Interviewer: The target is the RCK N-terminal domain of the Trk system potassium uptake protein TrkA homolog from Archaeoglobus fulgidus: TRRVTIFGAGTIGSYTAKILAKGMTSVKLIESSMERCEALSGELEGVRIVCGDATDIEFLIEEEIGKSDAVLAATESDEKNLLISLLSKNLGARIAIAKVEKREYVKLFEAVGVDVAL

The starting design is a 63-residue minibinder: LSRAERLELLSLWVANELIYLFKLAIAEGSEDFQAEGREFLKKGLEARERVKARLRAARRARQ

The predicted pose of the binder on its target:
């Protein structure tokens, strides 16, 4: 079973978590907004929802992000998605995928270590 | 398989899963995801091609 951690419970993050959880994937969804976490409580079968700050290294260690086979950084901020991706890989995640709003950032993200920029 | 090849195969698996997800969202008419789904399907297909190219390069480097 593959372990996938998704950061950001916006439209892309929550829907991706929902679909992946239907398969043979262990899914953790991390969201910093307590309001979103509470709104999603009980809504996503098979998804572990964790409320926390993705830029807090101690939180990432506590949540064992480094054991992830894949990390999807899907917050609303390109810069935050880059940071999350690089921190996660530094902690041991095998690959990082980052959502990128500014298409000119795709090459930059991949040049500095993001495995897939979308 | 080299380490680079294994990482690119994992990246390819993720790209394929995302492509499947976006196709499903488009086909099932999910209102929340329709327009975004089409845009992300295009991005996913482009990303998959980039990963395939990297995988080919990793295989050649192993030879």
């Amino acid at each position: 079973t593959r372990r996938v951690t998704i950061f950001g419970a916006g439209t892309i993050g929550s829907y991706t978590a929902k679909i992946l959880a239907k398969g043979m994937t262990s899914v953790k969804l991390i969201e910093s907004s307590m309001e979103r976490c509470e709104a999603l409580s009980g809504e996503l079968e098979g998804v572990r929802i964790v409320c926390g700050d993705a830029t807090d290294i101690e939180f990432l260690i506590e949540e064992e992000i480094g054991k992830s086979d894949a990390v999807l950084a899907a917050t609303e901020s390109d810069e935050k998605n880059l940071l999350i991706s690089l921190l996660s890989k530094n902690l041991g995640a095998r690959i990082a995928i980052a959502k990128v709003e500014k298409r000119e950032y795709v090459k930059l993200f991949e040049a500095v270590g993001v495995d897939v920029a979308l | 398989l080299s380490r680079a090849e294994r990482l690119e195969l994992l990246s390819l698996w993720v790209a394929n899963e995302l492509i499947y997800l976006f196709k499903l969202a488009i086909a099932e008419g999910s209102e929340d995801f329709q327009a975004e789904g089409r845009e992300f399907l295009k991005k996913g297909l482009e990303a998959r091609e980039r990963v395939k190219a990297r995988l080919r390069a990793a295989r050649r480097a192993r030879q």

How does it sit on the target?

Designer: It presents two helices. Along the first, Leu7, Leu10 and Val14 cover the target's Ile95, while Leu21 meets the target helix carrying Tyr15 and Ile19. Along the second, Phe33 and Phe40 rest on the target's Ile12, and Arg50 and Arg54 form salt bridges with its Glu110. All structures and binding outcomes here are computed predictions, not measurements.

Interviewer: Each trial is compared with the parent sequence, the best design so far. Is binding lost with Asp32Thr?

Designer: No, it's predicted to be preserved. Asp32, on the second helix, has no stable target contact to lose. The threonine's placement is uncertain, and the parent sequence stays.

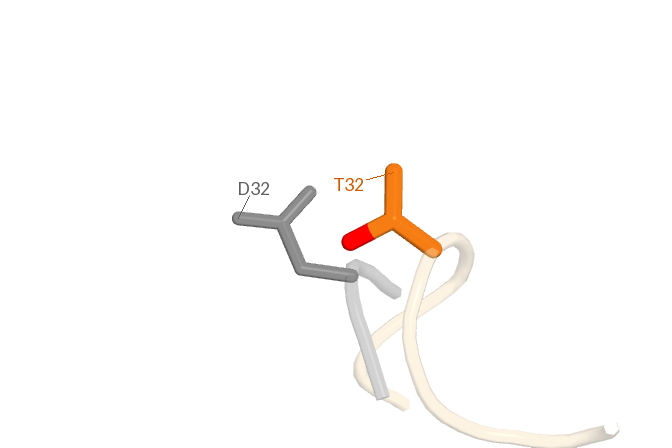
Asp32Thr, with the old side chain gray and the new one orange; target residues, otherwise blue, are too distant to appear. Dashes in these pictures mark polar contacts in a single prediction; the text counts only contacts that most of the models share.

Interviewer: Does Phe40Tyr + Gly44Met improve binding?

Designer: No, the prediction is roughly neutral. Phe40 lies against the target's Ile12 and Lys99, and Gly44 grazes its Leu118. Neither replacement can be placed reliably, and the pair isn't kept.

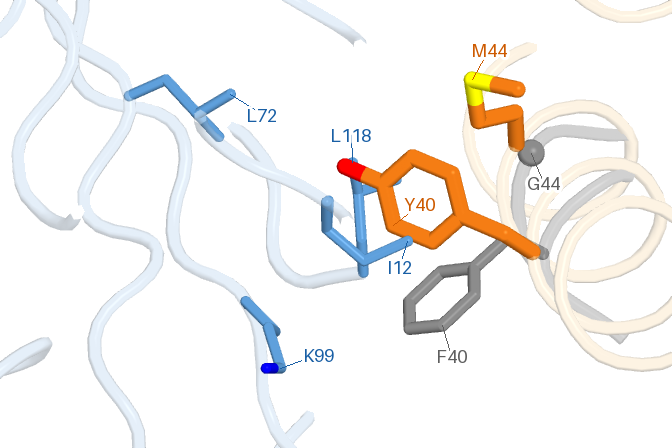
Phe40Tyr + Gly44Met, with target Ile12, Leu72, Lys99 and Leu118.

Interviewer: With Lys43Leu, is binding tightened or loosened?

Designer: Loosened, going by the prediction. Lys43, on the second helix, rests on the target's Leu118 and hydrogen-bonds to the backbone of its Val100. A leucine side chain cannot make that bond, which may explain the loss, though its position is unresolved.

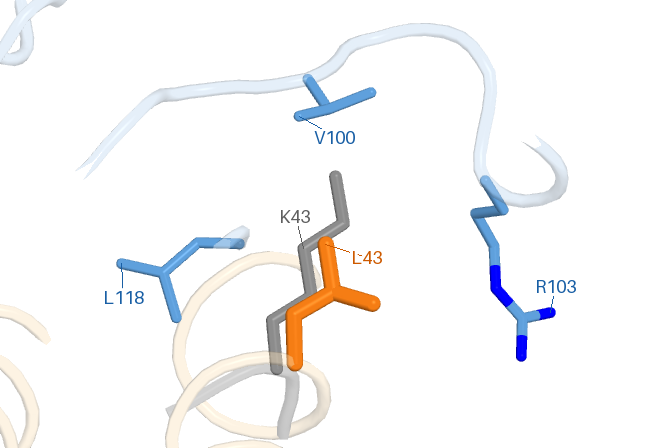
Lys43Leu, with target Val100, Arg103 and Leu118.

Interviewer: How does Ser11Ile look for binding?

Designer: Unremarkable, with predicted binding unchanged. This first-helix serine only brushes the target's Ile95, Asp115 and Val116, and there's no dependable picture of where isoleucine sits.

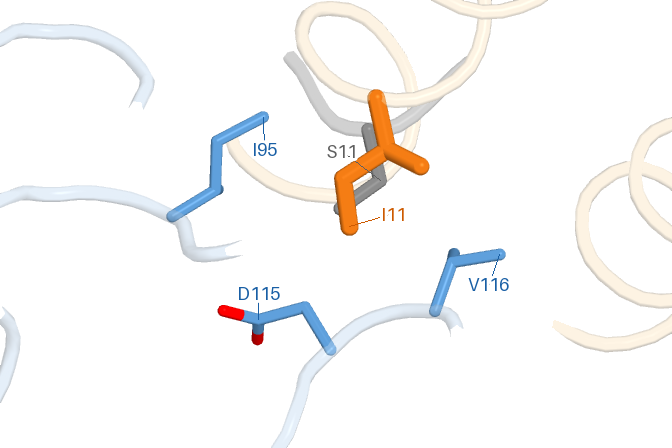
Ser11Ile, with target Ile95, Asp115 and Val116.

Interviewer: Suppose Leu21Lys goes in. What happens to binding?

Designer: Predicted binding stays put. Leucine contacts the target's Tyr15, Thr16 and Ile19; lysine keeps only Ile19, adding a hydrogen bond to its backbone. The binder's Phe22 gains packing on that helix while Phe40 loses the target's Lys99, so the changes may cancel.

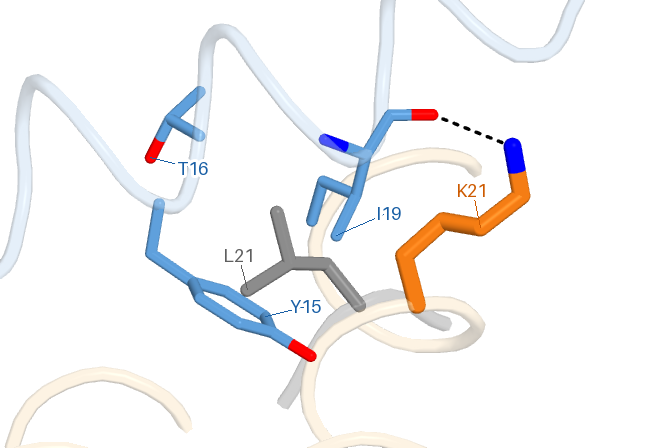
Leu21Lys, with target Tyr15, Thr16 and Ile19.

Interviewer: Does Leu21Thr gain or lose affinity compared with the parent sequence?

Designer: It gains a great deal of predicted affinity and becomes the parent sequence. Threonine keeps the target's Tyr15 and Thr16 but gives up Ile19. Meanwhile, the binder's Trp13, Phe22 and Leu24 gain contact with target Val4, Ile12 and Tyr15, respectively. A shorter side chain probably lets the whole first helix settle more closely.

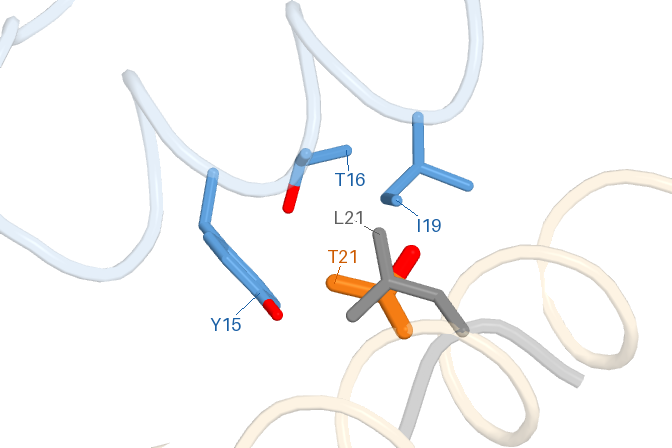
Leu21Thr, with target Tyr15, Thr16 and Ile19.

Interviewer: Is binding lost with Lys43Tyr?

Designer: No, a little is gained in the prediction, and the mutation is kept. Tyrosine gives up the bond to the target's Val100 but holds Leu118 and adds packing on Arg103. An aromatic ring may suit that arginine better than another positive charge does. The binder's Glu36 also gains a hydrogen bond to target Thr11.

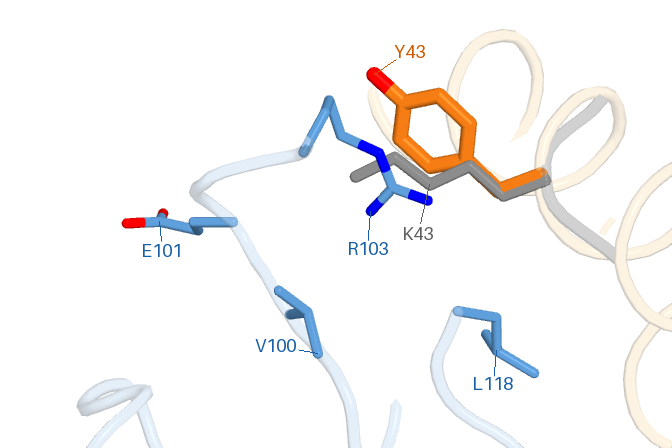
Lys43Tyr, with target Val100, Glu101, Arg103 and Leu118.

Interviewer: Does Trp13Tyr improve binding?

Designer: No, it makes predicted binding far worse. From the first helix, tryptophan reaches the target's hydrophobic Val4 and Leu20, whereas tyrosine lies against Arg2. The binder's Leu7 also loses target Ile95, and Leu18 loses target Leu118. The larger ring seems to help seat this helix.

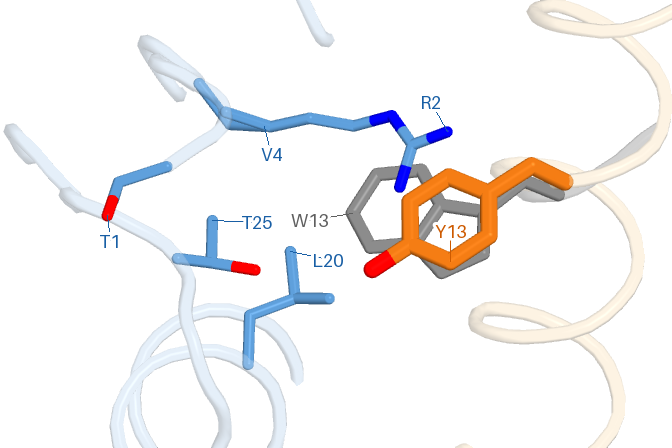
Trp13Tyr, with target Arg2, Val4, Leu20 and Thr25.

Interviewer: With Thr21Val, is binding tightened or loosened?

Designer: Slightly tightened, as modelled, so valine carries forward. It has threonine's branched shape with a methyl in place of the hydroxyl, which plausibly suits this largely nonpolar patch. It keeps the target's Tyr15 and Thr16 and recovers Ile19, while the binder's Leu18 picks up target Leu72.

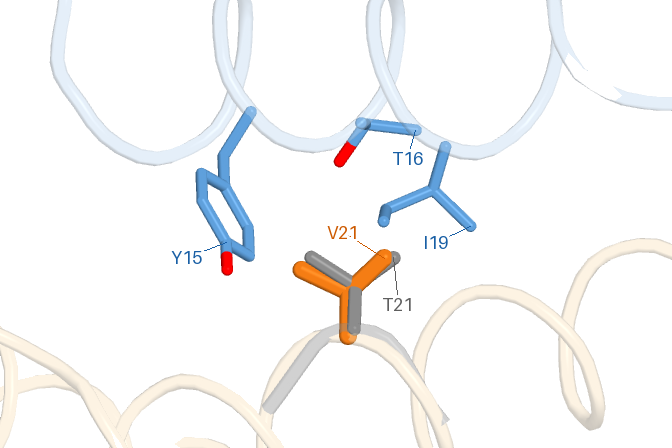
Thr21Val, with target Tyr15, Thr16 and Ile19.

Interviewer: How does Glu28Leu look for binding?

Designer: Poor; predicted binding deteriorates sharply. Glu28, on the first helix, only skims the target's Tyr15, and leucine finds no lasting contact. The distant salt bridge from binder Arg54 to target Glu110 disappears, but the local contacts don't explain so large a loss.

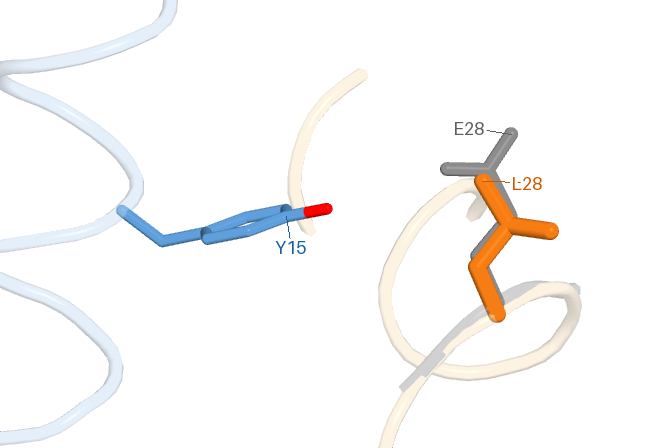
Glu28Leu, with target Tyr15.

Interviewer: What happens to binding if Tyr43Asp is introduced?

Designer: Predicted binding decreases. Aspartate still touches the target's Arg103 and Leu118, and even forms a salt bridge with that arginine. However, the binder's Glu36 ends up near the like-charged target Glu101, and Val21 loses target Tyr15. The bridge apparently cannot make up for these shifts and the missing ring.

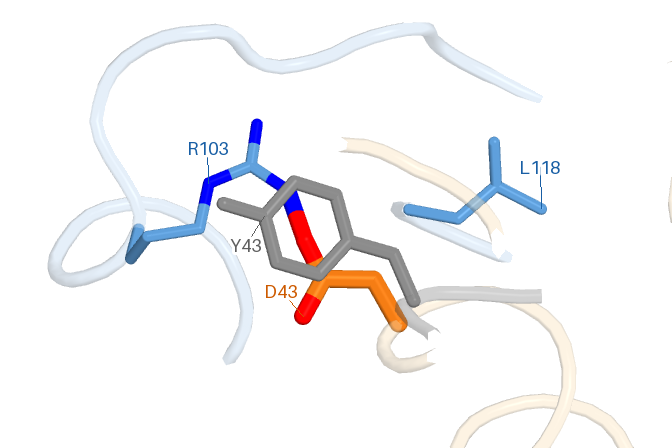
Tyr43Asp, with target Arg103 and Leu118.

Interviewer: Does Tyr43Arg gain or lose affinity?

Designer: Neither; computed affinity is conserved, and tyrosine stays. Arginine keeps the same packing partners and hydrogen-bonds to the target backbone at Val100 and Glu101. That benefit may be offset by its charge sitting beside target Arg103, and by lost packing at the binder's Leu18.

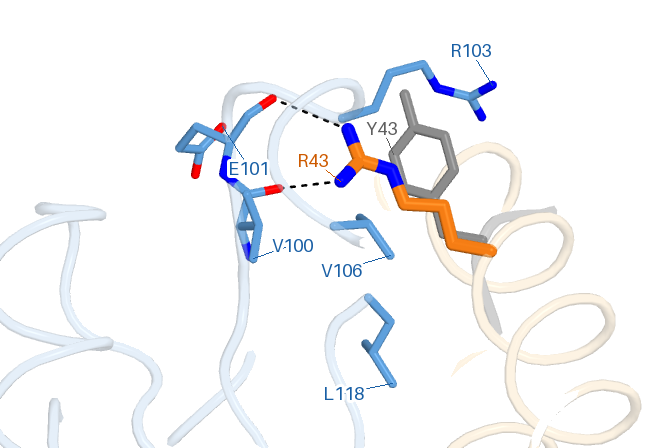
Tyr43Arg, with target Val100, Glu101, Arg103 and Leu118.

Interviewer: Is binding lost with Glu36Leu + Phe40Leu?

Designer: Yes, predicted binding declines steeply. Both second-helix leucines still touch the target's Ile12, but position 36 loses its hydrogen bond to target Thr11, and position 40 no longer reaches target Lys99 or Leu118. Either loss could matter, and this trial can't separate them.

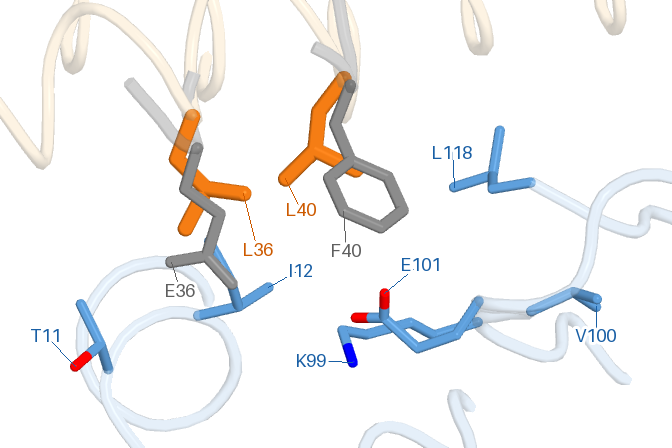
Glu36Leu + Phe40Leu, with target Thr11, Ile12, Lys99 and Leu118.

Interviewer: Does Arg6Tyr + Leu10Arg improve binding?

Designer: No, it's predicted to make binding worse. Early in the first helix, Arg6 hardly meets the target's Arg94, and tyrosine finds no steady partner. Leu10 packs against target Arg2, Asp69 and Ile95. Arginine there keeps Ile95 and bonds to the backbone of Arg94, but brings two positive charges together. Repulsion and lost packing may contribute, though neither mutation is tested alone.

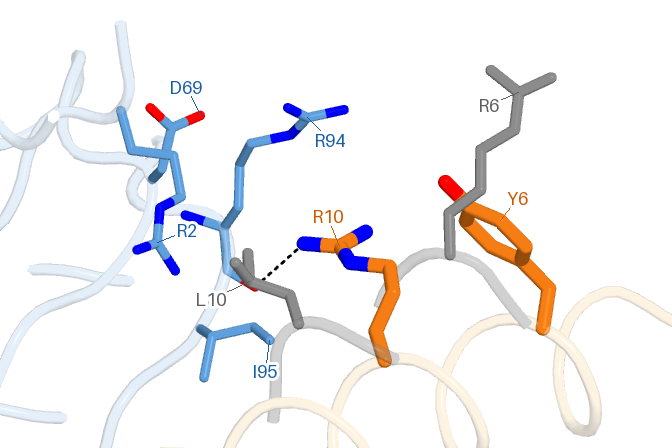
Arg6Tyr + Leu10Arg, with target Arg2, Asp69, Arg94 and Ile95.

Interviewer: With Ala47Tyr, is binding tightened or loosened?

Designer: Greatly loosened, according to the prediction. This second-helix alanine sits lightly over the target strand from Val116 to Leu118. Tyrosine packs against Val116, but the binder's Leu7 loses target Arg94 and Ile95, and Leu10 loses target Asp69. Despite some new contacts elsewhere, the bulky ring probably pushes the binder into a poorer fit.

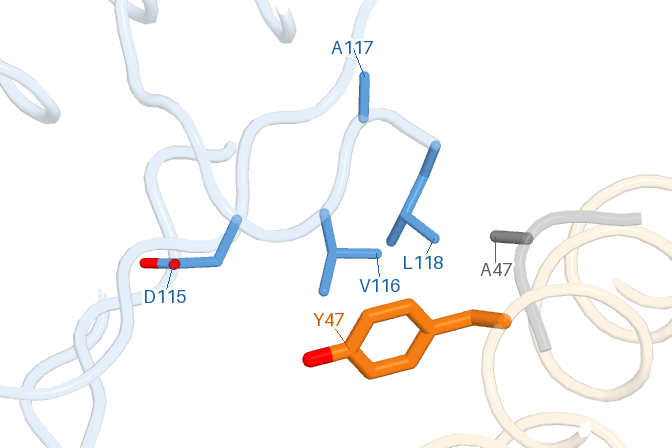
Ala47Tyr, with target Asp115, Val116, Ala117 and Leu118.

Interviewer: How does Ala15Val + Phe40Tyr look for binding?

Designer: Mildly promising: predicted binding improves slightly, and both mutations join the parent sequence. On the first helix, valine reaches the target's Val116, where alanine has no stable contact. Tyr40 retains phenylalanine's packing and adds a hydrogen bond to the backbone of target Val100. The binder's Ala47 also settles onto target Leu118. Neither mutation can take the credit alone.

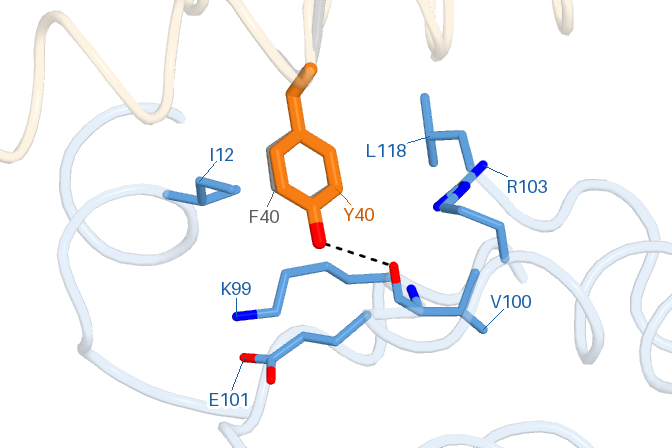
Phe40Tyr, with target Ile12, Lys99, Val100 and Leu118.

Interviewer: Suppose Val15Trp + Tyr43Glu goes in. What happens to binding?

Designer: Predicted binding decreases severely. Tryptophan extends beyond the target's Val116 to Ile97 and Leu118, but the binder's Leu7, Leu10 and Trp13 each lose a contact. Glutamate gives up tyrosine's packing and scarcely reaches target Arg103. Crowding at 15, lost coverage at 43, or both could be responsible.

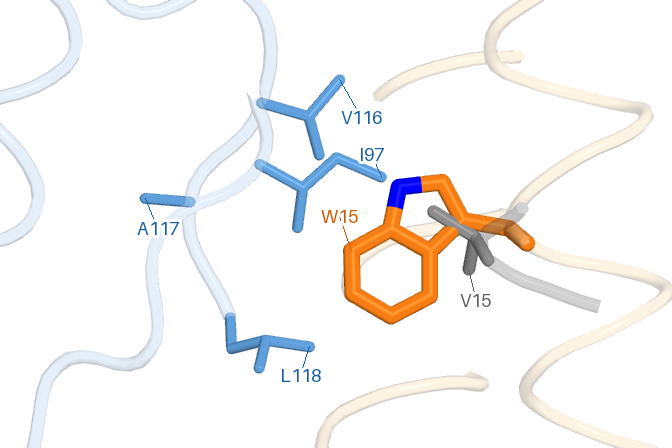
Val15Trp, with target Ile97, Val116, Ala117 and Leu118.

Interviewer: Does Ala25Met gain or lose affinity?

Designer: Neither; expected affinity is conserved, so alanine stays. Methionine reaches from the first helix to the target's Thr11, Ile12 and Tyr15, which alanine doesn't steadily touch in this parent sequence. But the binder's Phe33 and Glu36 lose contacts with those same residues, suggesting that the side chains compete for one surface.

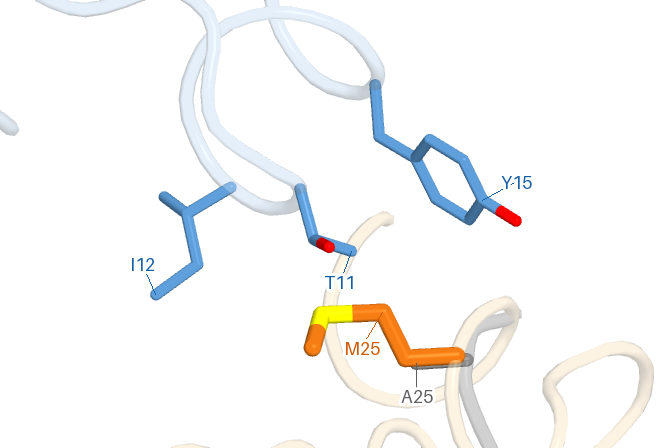
Ala25Met, with target Thr11, Ile12 and Tyr15.

Interviewer: Is binding lost with Phe33Ile?

Designer: No, it's preserved in the prediction, though the mutation isn't kept. Isoleucine holds the target's Tyr15 and lets go of Thr11. The binder's Ala25 gains packing and a backbone hydrogen bond with that tyrosine, perhaps offsetting this loss and others along the first helix.

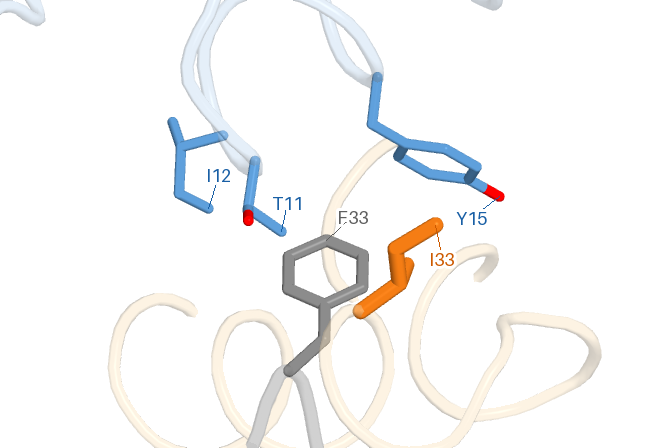
Phe33Ile, with target Thr11, Ile12 and Tyr15.

Interviewer: Which design ranks best overall?

Designer: The one carrying Ala15Val + Leu21Val + Phe40Tyr + Lys43Tyr. Its predicted binding is far better than the start's, and its interface is modelled with confidence. Its sequence is: LSRAERLELLSLWVVNELIYVFKLAIAEGSEDFQAEGREYLKYGLEARERVKARLRAARRARQ

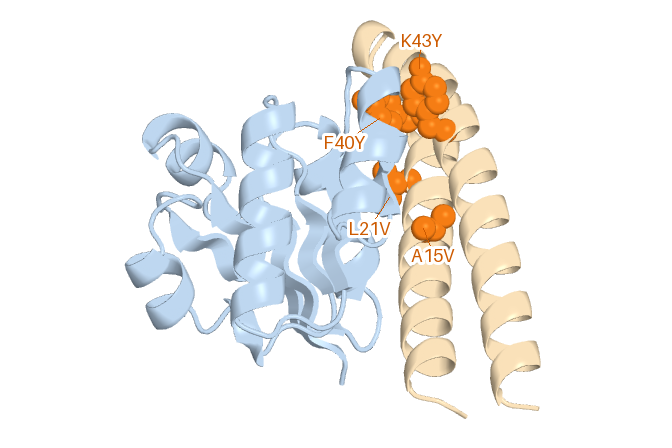
The final complex, with the target pale blue, the binder pale orange and side chains that differ from the start as orange spheres.

Interviewer: What does this target want from a binder?

Designer: On the first helix, the predictions favor a close-fitting hydrophobic face: Leu7 and Leu10 over the target's Ile95, tryptophan at 13 reaching its Val4 and Leu20, and Leu18 against its Leu72 and Leu118. The clearest gain comes from a short, branched side chain at 21, facing target Tyr15 and Thr16, with valine slightly ahead of threonine.

On the second helix, they favor an aromatic ring at 40 over the target's Ile12 and Lys99, and tyrosine at 43 against its Arg103 and Leu118, with arginine about as good there. Tyr40 paired with valine at 15 adds a little. The best design also keeps polar links from Glu36 to target Thr11, and from Arg50 and Arg54 to target Glu110, though no trial isolates them.

They disfavor tyrosine at 13, a bulky ring at 47, leucine or aspartate at 43 and, for unclear reasons, leucine at 28. Arginine at 10, tryptophan at 15, glutamate at 43 and leucines at 36 and 40 are suspect, but appear only in paired mutations. An added contact seems to help only when the rest of the binder stays seated.